The target was an RNA-guided endonuclease of the TnpB family, a group of transposon-encoded relatives of Cas12. Its binding site combined a helical surface bearing aromatic and polar side chains with a neighboring loop rich in lysine, arginine and phenylalanine.

Target sequence: MLKAFKYRLSPNPTQTQLLNRHFGSVRFLYNWALAKKTQAYQTENKSLSRYDIQRELPALKVEHDWLKEINSQSLQSTLLNLDSAYTRFFREKKGFPRFKSKKDNRHSFSCPQNVKVDFVNSTIQLPKIGKVKAVFSREFAGVVKTVTVSKTATGKVFASVLVETLDSIPARSAPTSR

The starting design was a 74-residue minibinder with three helices: QDFADSFDYDGNPEEAMSRLQKMLGEAQGMLAKFERNAHHLSKKERRLRRRIFLEWIKQLKELIEEVAEEIANQ

The predicted pose of the binder on its target:
């Protein structure tokens, strides 16, 4: 049903800068939103929803003009991730959400829309960044849902492509009829 | 690099340091105010909220140390 395919990316220098700008911006937004939600809860006994935070994005973009250059869907995805981390803390007794650090072993952002995988030209098209060269170790058949771009501590860049496939069972000769 | 990197301290670690230090001072002030005003809460609720404050402060201090190291390496 849903399956993830991970591919190495080979961005050019301009694309590398745009990717790093995305990584830094979503990290900033995550941390800003975490501080906002924590302050409201601790001092005002108010549980800010993801939508409450989203309503502040226009003003935040005025204050931090560089956020306007970031894929809007990636910013919204980041706030959803924070919402999930808060839910895990309060409802599942997981650890308190952590600020993201530049020195973390992995940085990522998600593009839930407006992506294209091109096996013929060996590229993945990302909003605001363009067509990034990719190494396709294998091909898939199905509908691309979300592409999550990540960077390791050593600077290697990967794309995890979430695909809605016709196969609901691990690879066999034919789709299961039922 | 522009302001997108300032929280990461790559492009402007002094601005990131100033921002984090302000956040730390605010968090410490909020904790002190909480400790003075939380006597009406249950022991369990006080413990949870205090733990969140302490964790938040700890994380801010860790980030400040990272930025200080970045500044020293410039």
């Amino acid at each position: 049903m849903l399956k993830a395919f991970k591919y190495r990316l080979s961005p050019n220098p301009t694309q590398t800068q745009l990717l790093n700008r995305h990584f830094g911006s979503v990290r900033f937004l995550y941390n800003w939103a975490l501080a906002k939600k924590t302050q409201a809860y601790q001092t005002e006994n108010k549980s800010l929803s993801r939508y409450d935070i989203q309503r502040e994005l226009p003003a935040l973009k005025v204050e931090h003009d560089w956020l306007k250059e970031i894929n809007s869907q990636s910013l919204q995805s980041t706030l959803l991730n924070l919402d999930s981390a808060y839910t895990r803390f309060f409802r599942e007794k997981k650890g308190f959400p952590r600020f993201k650090s530049k020195k973390d072993n992995r940085h990522s952002f998600s593009c839930p829309q407006n992506v294209k995988v091109d096996f013929v030209n060996s590229t993945i098209q990302l909003p605001k960044i363009g067509k990034v060269k990719a190494v396709f170790s294998r091909e898939f058949a199905g509908v691309v849902k979300t592409v999550t771009v990540s960077k390791t501590a050593t600077g290697k860049v990967f794309a995890s492509v979430l695909v809605e496939t016709l196969d609901s069972i691990p690879a066999r000769s034919a789709p299961t009829s039922r | 690099q522009d302001f997108a990197d300032s929280f990461d301290y790559d492009g402007n670690p002094e601005e990131a340091m100033s921002r984090l230090q302000k956040m730390l001072g605010e968090a410490q002030g909020m904790l002190a105010k909480f400790e003075r005003n939380a006597h009406h809460l249950s022991k369990k609720e006080r413990r949870l909220r205090r733990r969140i404050f302490l964790e938040w402060i700890k994380q801010l201090k860790e980030l400040i140390e990272e930025v200080a190291e970045e500044i020293a390496n410039q």

All structures were computed, and every effect on binding was a prediction drawn from them rather than a measurement. Each step edited the parent, meaning the best design up to that point, and was judged against it.

The first step made the edit Ile52Trp in the binder's third helix, and predicted affinity fell. Isoleucine had nestled among the target's Tyr41, Gln42, Phe89 and Phe96. Tryptophan kept these neighbors and also reached Thr38, Tyr86 and Phe90, but the binder's Arg49 lost its hydrogen bonds to target Tyr41 and Gln42. The larger ring may have gained its contacts at the expense of the fit one helical turn away.

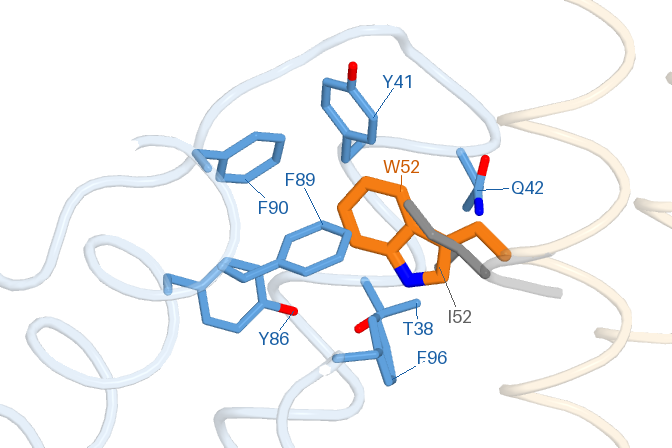
Ile52Trp among target residues including Tyr41, Phe89 and Phe96, with the old side chain gray, the new one orange and the target's residues blue. Only one of the repeated predictions is pictured each time, with dashes for its possible hydrogen bonds; some don't hold up in repeat predictions, and the text doesn't count them.

Arg19Glu in the second helix was paired with Arg49Tyr in the third, and the variant came out far behind in the prediction. Binder Arg19 had only grazed the target's Phe28 and His64, whereas Arg49 had formed hydrogen bonds with target Tyr41, Gln42 and Asn45. The variant could not be placed reliably on the target, so its contacts were unknown, and this step alone could not divide the loss between the edits.

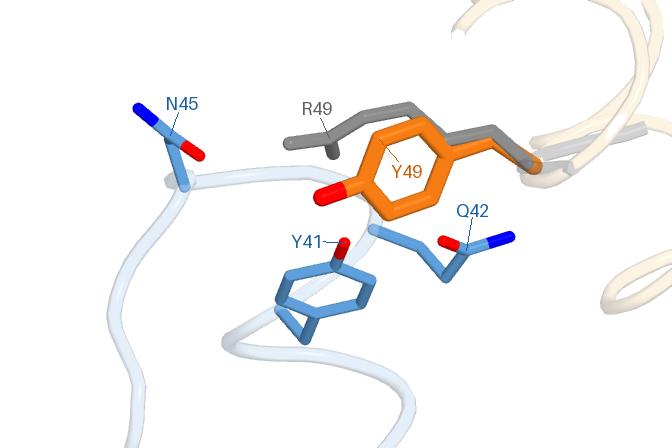
Arg49Tyr beside target Tyr41, Gln42 and Asn45, with the variant laid onto the parent's pose.

On its own, Arg49Tyr underperformed the parent in silico. Again no dependable binding arrangement emerged. Arginine's long, flexible side chain had donated a hydrogen bond to the backbone of target Tyr41, a geometry that a rigid ring probably could not reproduce. The milder loss suggested that Arg19Glu had done additional harm in the previous step.

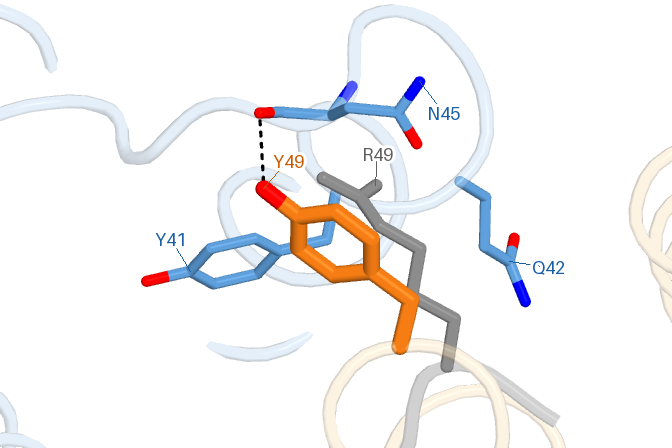
Arg49Tyr with target Tyr41, Gln42 and Asn45.

The next step combined Arg19Leu with Glu55Leu and left predicted affinity about level. Leu19, in the binder's second helix, made no lasting contact with the target. In the third helix, Leu55 still rested against target Phe96 but gave up glutamate's salt bridge to Arg98, and binder Gln59 lost its hydrogen bond to the backbone of target Pro97. Either these interactions mattered little or the edits offset each other. The parent was retained.

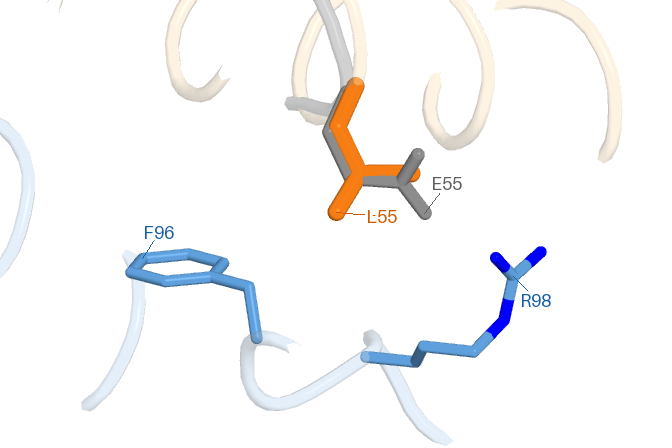
Glu55Leu beside target Phe96 and Arg98.

With Tyr9Pro, in the loop after the binder's first helix, predicted affinity rose. Tyrosine had leaned on target Lys102, while proline settled against Gly24, Phe28 and Trp66 on the target's helices. Proline restricts a loop's motion and offers a compact nonpolar ring to aromatic neighbors, which plausibly outweighed the loss of a salt bridge between binder Asp8 and target Arg27. The variant became the parent.

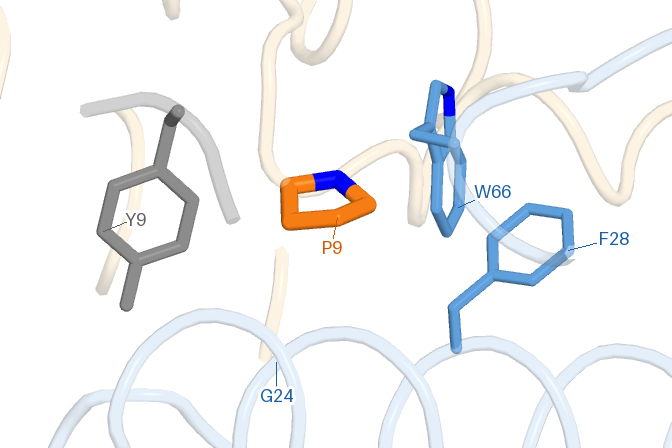
Tyr9Pro with target Gly24, Phe28 and Trp66, the old binder laid onto the new pose.

Arg49Phe and Leu63Phe, both in the third helix, sent predicted affinity sharply down. In the parent, Arg49 had made its hydrogen bonds around target Tyr41, and Leu63 had touched target Phe99. No trustworthy pose was found for the variant. Phenylalanine's side chain cannot replace arginine's hydrogen bonds, so the result agreed with that of Arg49Tyr, although added bulk at position 63 could also have contributed.

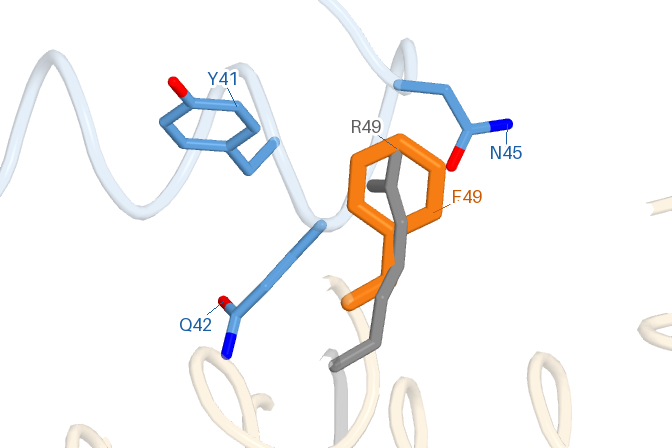
Arg49Phe near target Tyr41, Gln42 and Asn45.

A variant carrying Phe3Met in the first helix and Gln59Glu in the third greatly underperformed in silico. Phenylalanine had contacted target Ala35, but methionine found no steady partner. Binder Gln59 had hydrogen-bonded to the target backbone at Pro97 and Phe99. Glutamate, which lacks the amide's hydrogen bond donor, kept only the bond to Phe99 and added a salt bridge to Arg98. The binder also shifted, and its Glu55 parted from target Phe96 and Arg98. Either edit might have caused the disturbance.

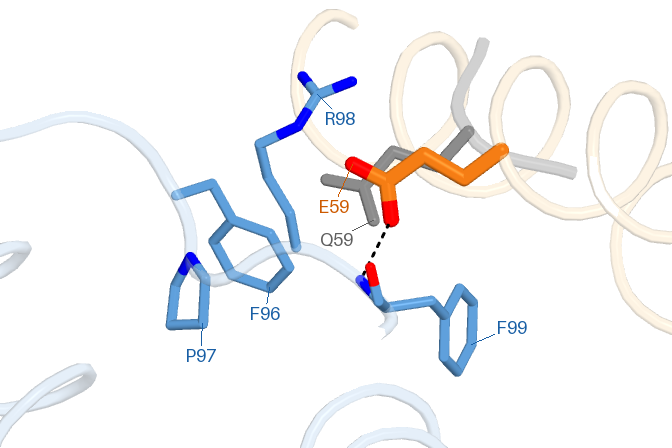
Gln59Glu alongside target Phe96, Pro97, Arg98 and Phe99.

Asp8Asn together with Glu70Asp came out behind in the prediction. At position 8 in the binder's loop, the old and new residues alike merely brushed target Phe28 and Trp66. Near the end of the third helix, Asp70 formed a salt bridge with target Lys102, which Glu70 had scarcely reached in this parent. The contacts therefore did not explain the decline.

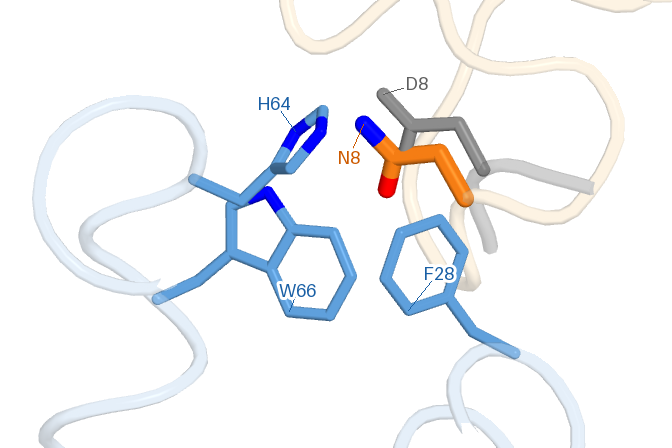
Asp8Asn near target Phe28, His64 and Trp66.

Ala27Gln, in the second helix, outperformed the parent in silico. Neither alanine nor glutamine held a steady contact with the target. Elsewhere, the binder's Phe3, Leu48 and Trp56 gained contacts with target Phe99, Phe90 and Ala35, respectively, while its Met30 and Leu60 drew away from target Gln39 and Phe99. The benefit may have been indirect, arising from a small change in how the helices sat. The edit was carried forward with Tyr9Pro.

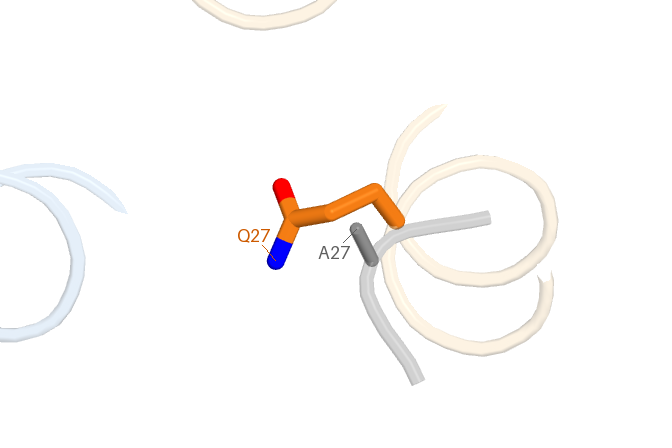
Ala27Gln, with no target residue close enough to be drawn.

After Ala4Gln in the first helix, predicted affinity fell steeply. Alanine's methyl group had fitted against the target's Phe28 and Trp32. Glutamine retained only Trp32, and the adjacent binder residue Asp5 lost its hydrogen bond to target His64. The helix apparently lay too close to these rings to accommodate a longer, polar side chain.

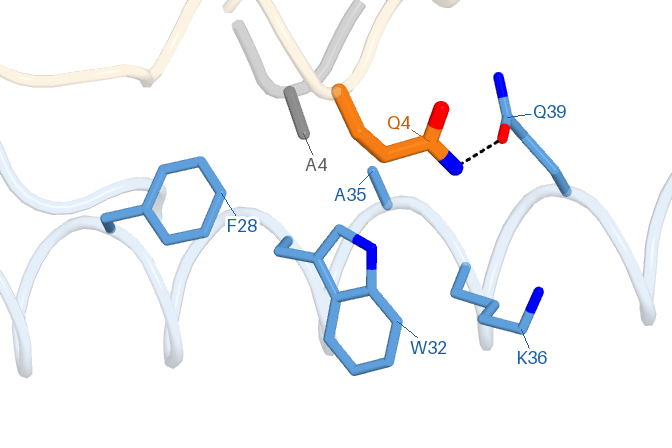
Ala4Gln with target residues including Phe28, Trp32 and Ala35.

Phe7Leu, a turn farther along the same helix, came out far behind in the prediction. Phenylalanine had spanned the target's helical residues Phe28 and Asn31 and its loop residue Phe99. Leucine no longer reached Phe99, and binder Asp5 and Pro9 lost their contacts with target His64 and Gly24, respectively. New hydrogen bonds elsewhere did not compensate. The position seemed to need the reach and flat face of the ring as well as its hydrophobicity.

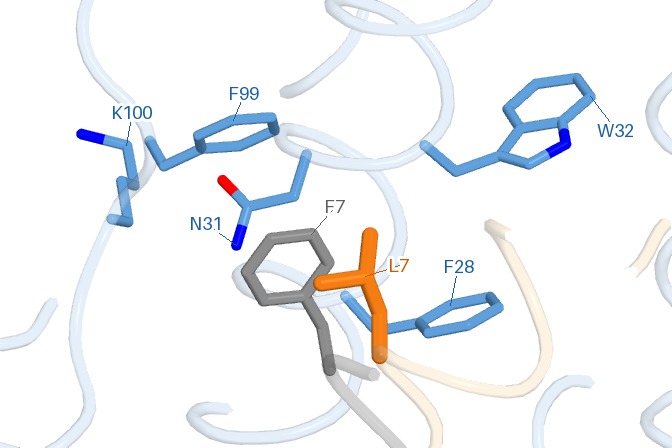
Phe7Leu among target residues including Phe28, Asn31 and Phe99.

The edit Trp56Phe, in the middle of the third helix, lowered predicted affinity. Tryptophan had covered the target's Ala35, Thr38, Gln39 and Phe99, and the smaller ring let go of Gln39. Although binder Leu60 regained target Phe99, the first helix lost contacts through Phe3 and Ala4. The broad indole ring probably both filled this part of the site and helped seat its neighbors.

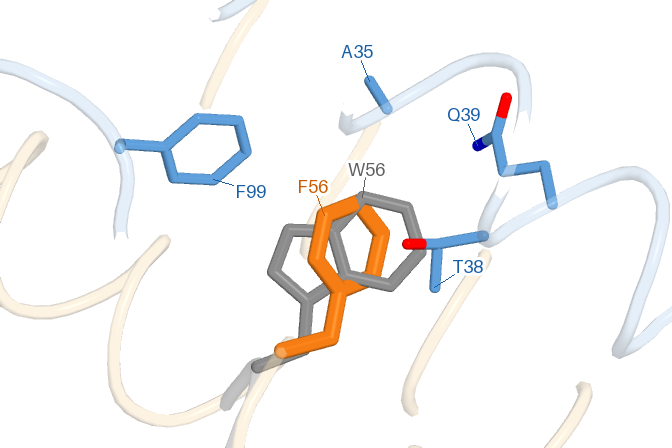
Trp56Phe with target Ala35, Thr38, Gln39 and Phe99.

Ile52Phe underperformed by a wide margin in silico. Like isoleucine in this parent, phenylalanine lay against the target's Tyr41, Phe89, Phe90 and Phe96, but it missed Gln42. Binder Arg49 lost its hydrogen bond to the backbone of target Tyr41, and binder Trp56 lost touch with target Gln39. Both aromatic replacements at position 52 had thus broken the same Arg49 bond, suggesting that this aromatic pocket was better served by a compact, branched side chain.

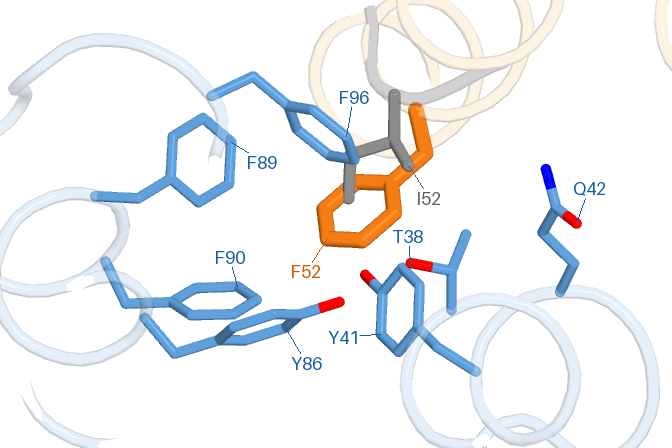
Ile52Phe among target residues including Tyr41, Phe89, Phe90 and Phe96.

When Glu70Val was introduced near the end of the third helix, predicted affinity dropped markedly. In the current parent, glutamate formed a salt bridge with target Lys102. The short, uncharged valine made no persistent contact, and the binder moved, separating its Phe3 and Ala4 from target Ala35 and Trp32. Loss of the charge was a likely cause, perhaps compounded by valine's poor fit to helices. Charge alone might not have sufficed, however, since the earlier variant containing Asp70 had made the bridge and still trailed.

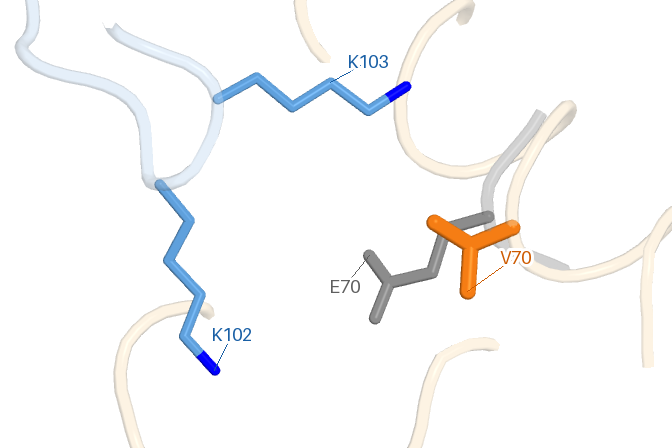
Glu70Val beside target Lys102 and Lys103.

Phe53Tyr and Glu69Asp, made together in the third helix, came out ahead in the prediction. Tyrosine rested on target Gln42 as phenylalanine had, while the shorter aspartate gave up a salt bridge to target Lys103. Binder Gln27 and Glu45 gained hydrogen bonds to target Gln42 and Tyr41, respectively, and binder Trp56 reached target Phe96, although Ile52 slipped away from target Gln42. These adjustments may have accounted for the gain, but neither edit could be credited separately. Both were kept in the new parent.

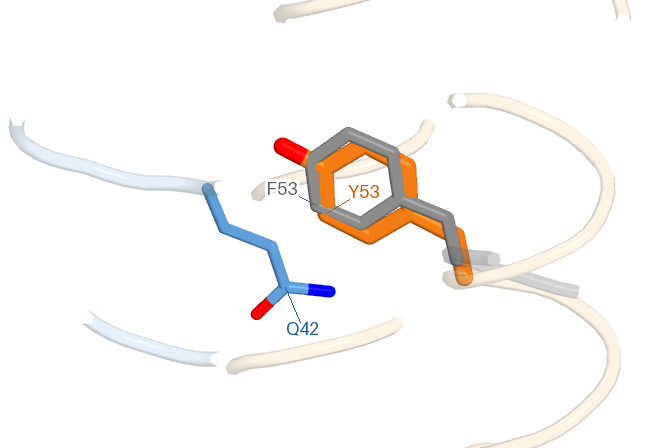
Phe53Tyr beside target Gln42.

With Trp56Met, predicted affinity fell. Methionine preserved tryptophan's contacts with the target's Thr38, Phe96 and Phe99 but not those with Ala35 and Gln39. Hydrogen bonds from binder Asp5 to target His64 and from binder Glu45 to target Tyr41 also disappeared. As with phenylalanine, a smaller hydrophobic side chain seemed unable to cover the whole stretch between the target's helix and loop, and the parent stood.

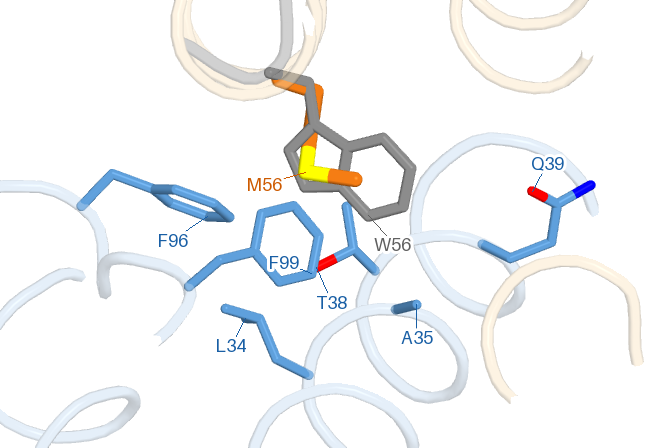
Trp56Met with target residues including Ala35, Thr38, Gln39, Phe96 and Phe99.

The best design overall carried Tyr9Pro, Ala27Gln, Phe53Tyr and Glu69Asp. It came out far ahead of the starting design in the prediction, and its interface was modeled with confidence.

Final sequence: QDFADSFDPDGNPEEAMSRLQKMLGEQQGMLAKFERNAHHLSKKERRLRRRIYLEWIKQLKELIEEVADEIANQ

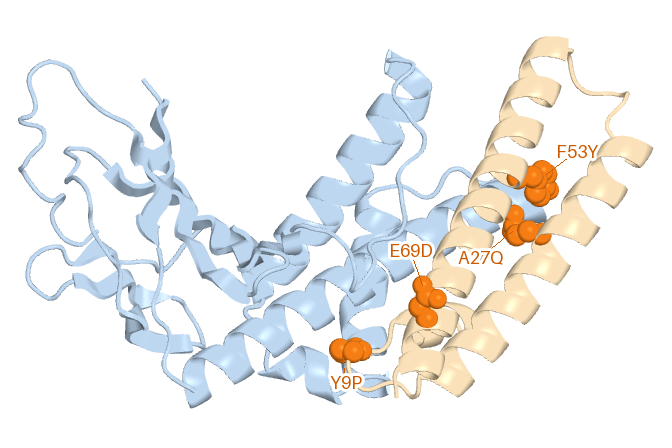
The whole final complex, with the target pale blue, the binder pale orange and the side chains that differ from the start shown as orange spheres.

For this target, the predictions favored a binder that engaged the helical surface and the basic loop together. In and just after the binder's first helix, they preferred a small alanine at position 4 against target Phe28 and Trp32, a phenylalanine at 7 reaching target Phe99, and a proline at 9 beside target Gly24 and Trp66. In the third helix, they preferred arginine at 49 for hydrogen bonds to target Tyr41 and Asn45, a compact isoleucine at 52 in the aromatic pocket, tryptophan at 56 spanning helix and loop, and glutamate at 70 facing target Lys102. Glutamine at 27 in the second helix also helped, possibly indirectly. Support for glutamine at 59 along the target's loop backbone, and for tyrosine at 53, came only from paired edits.

The changes to avoid, according to the predictions, were aromatic rings at binder positions 49 and 52, a long polar side chain at 4, smaller side chains at 7 and 56, and a nonpolar residue such as valine at 70. Extra contacts at an edited position did not ensure higher predicted affinity, particularly when they displaced interactions already in place.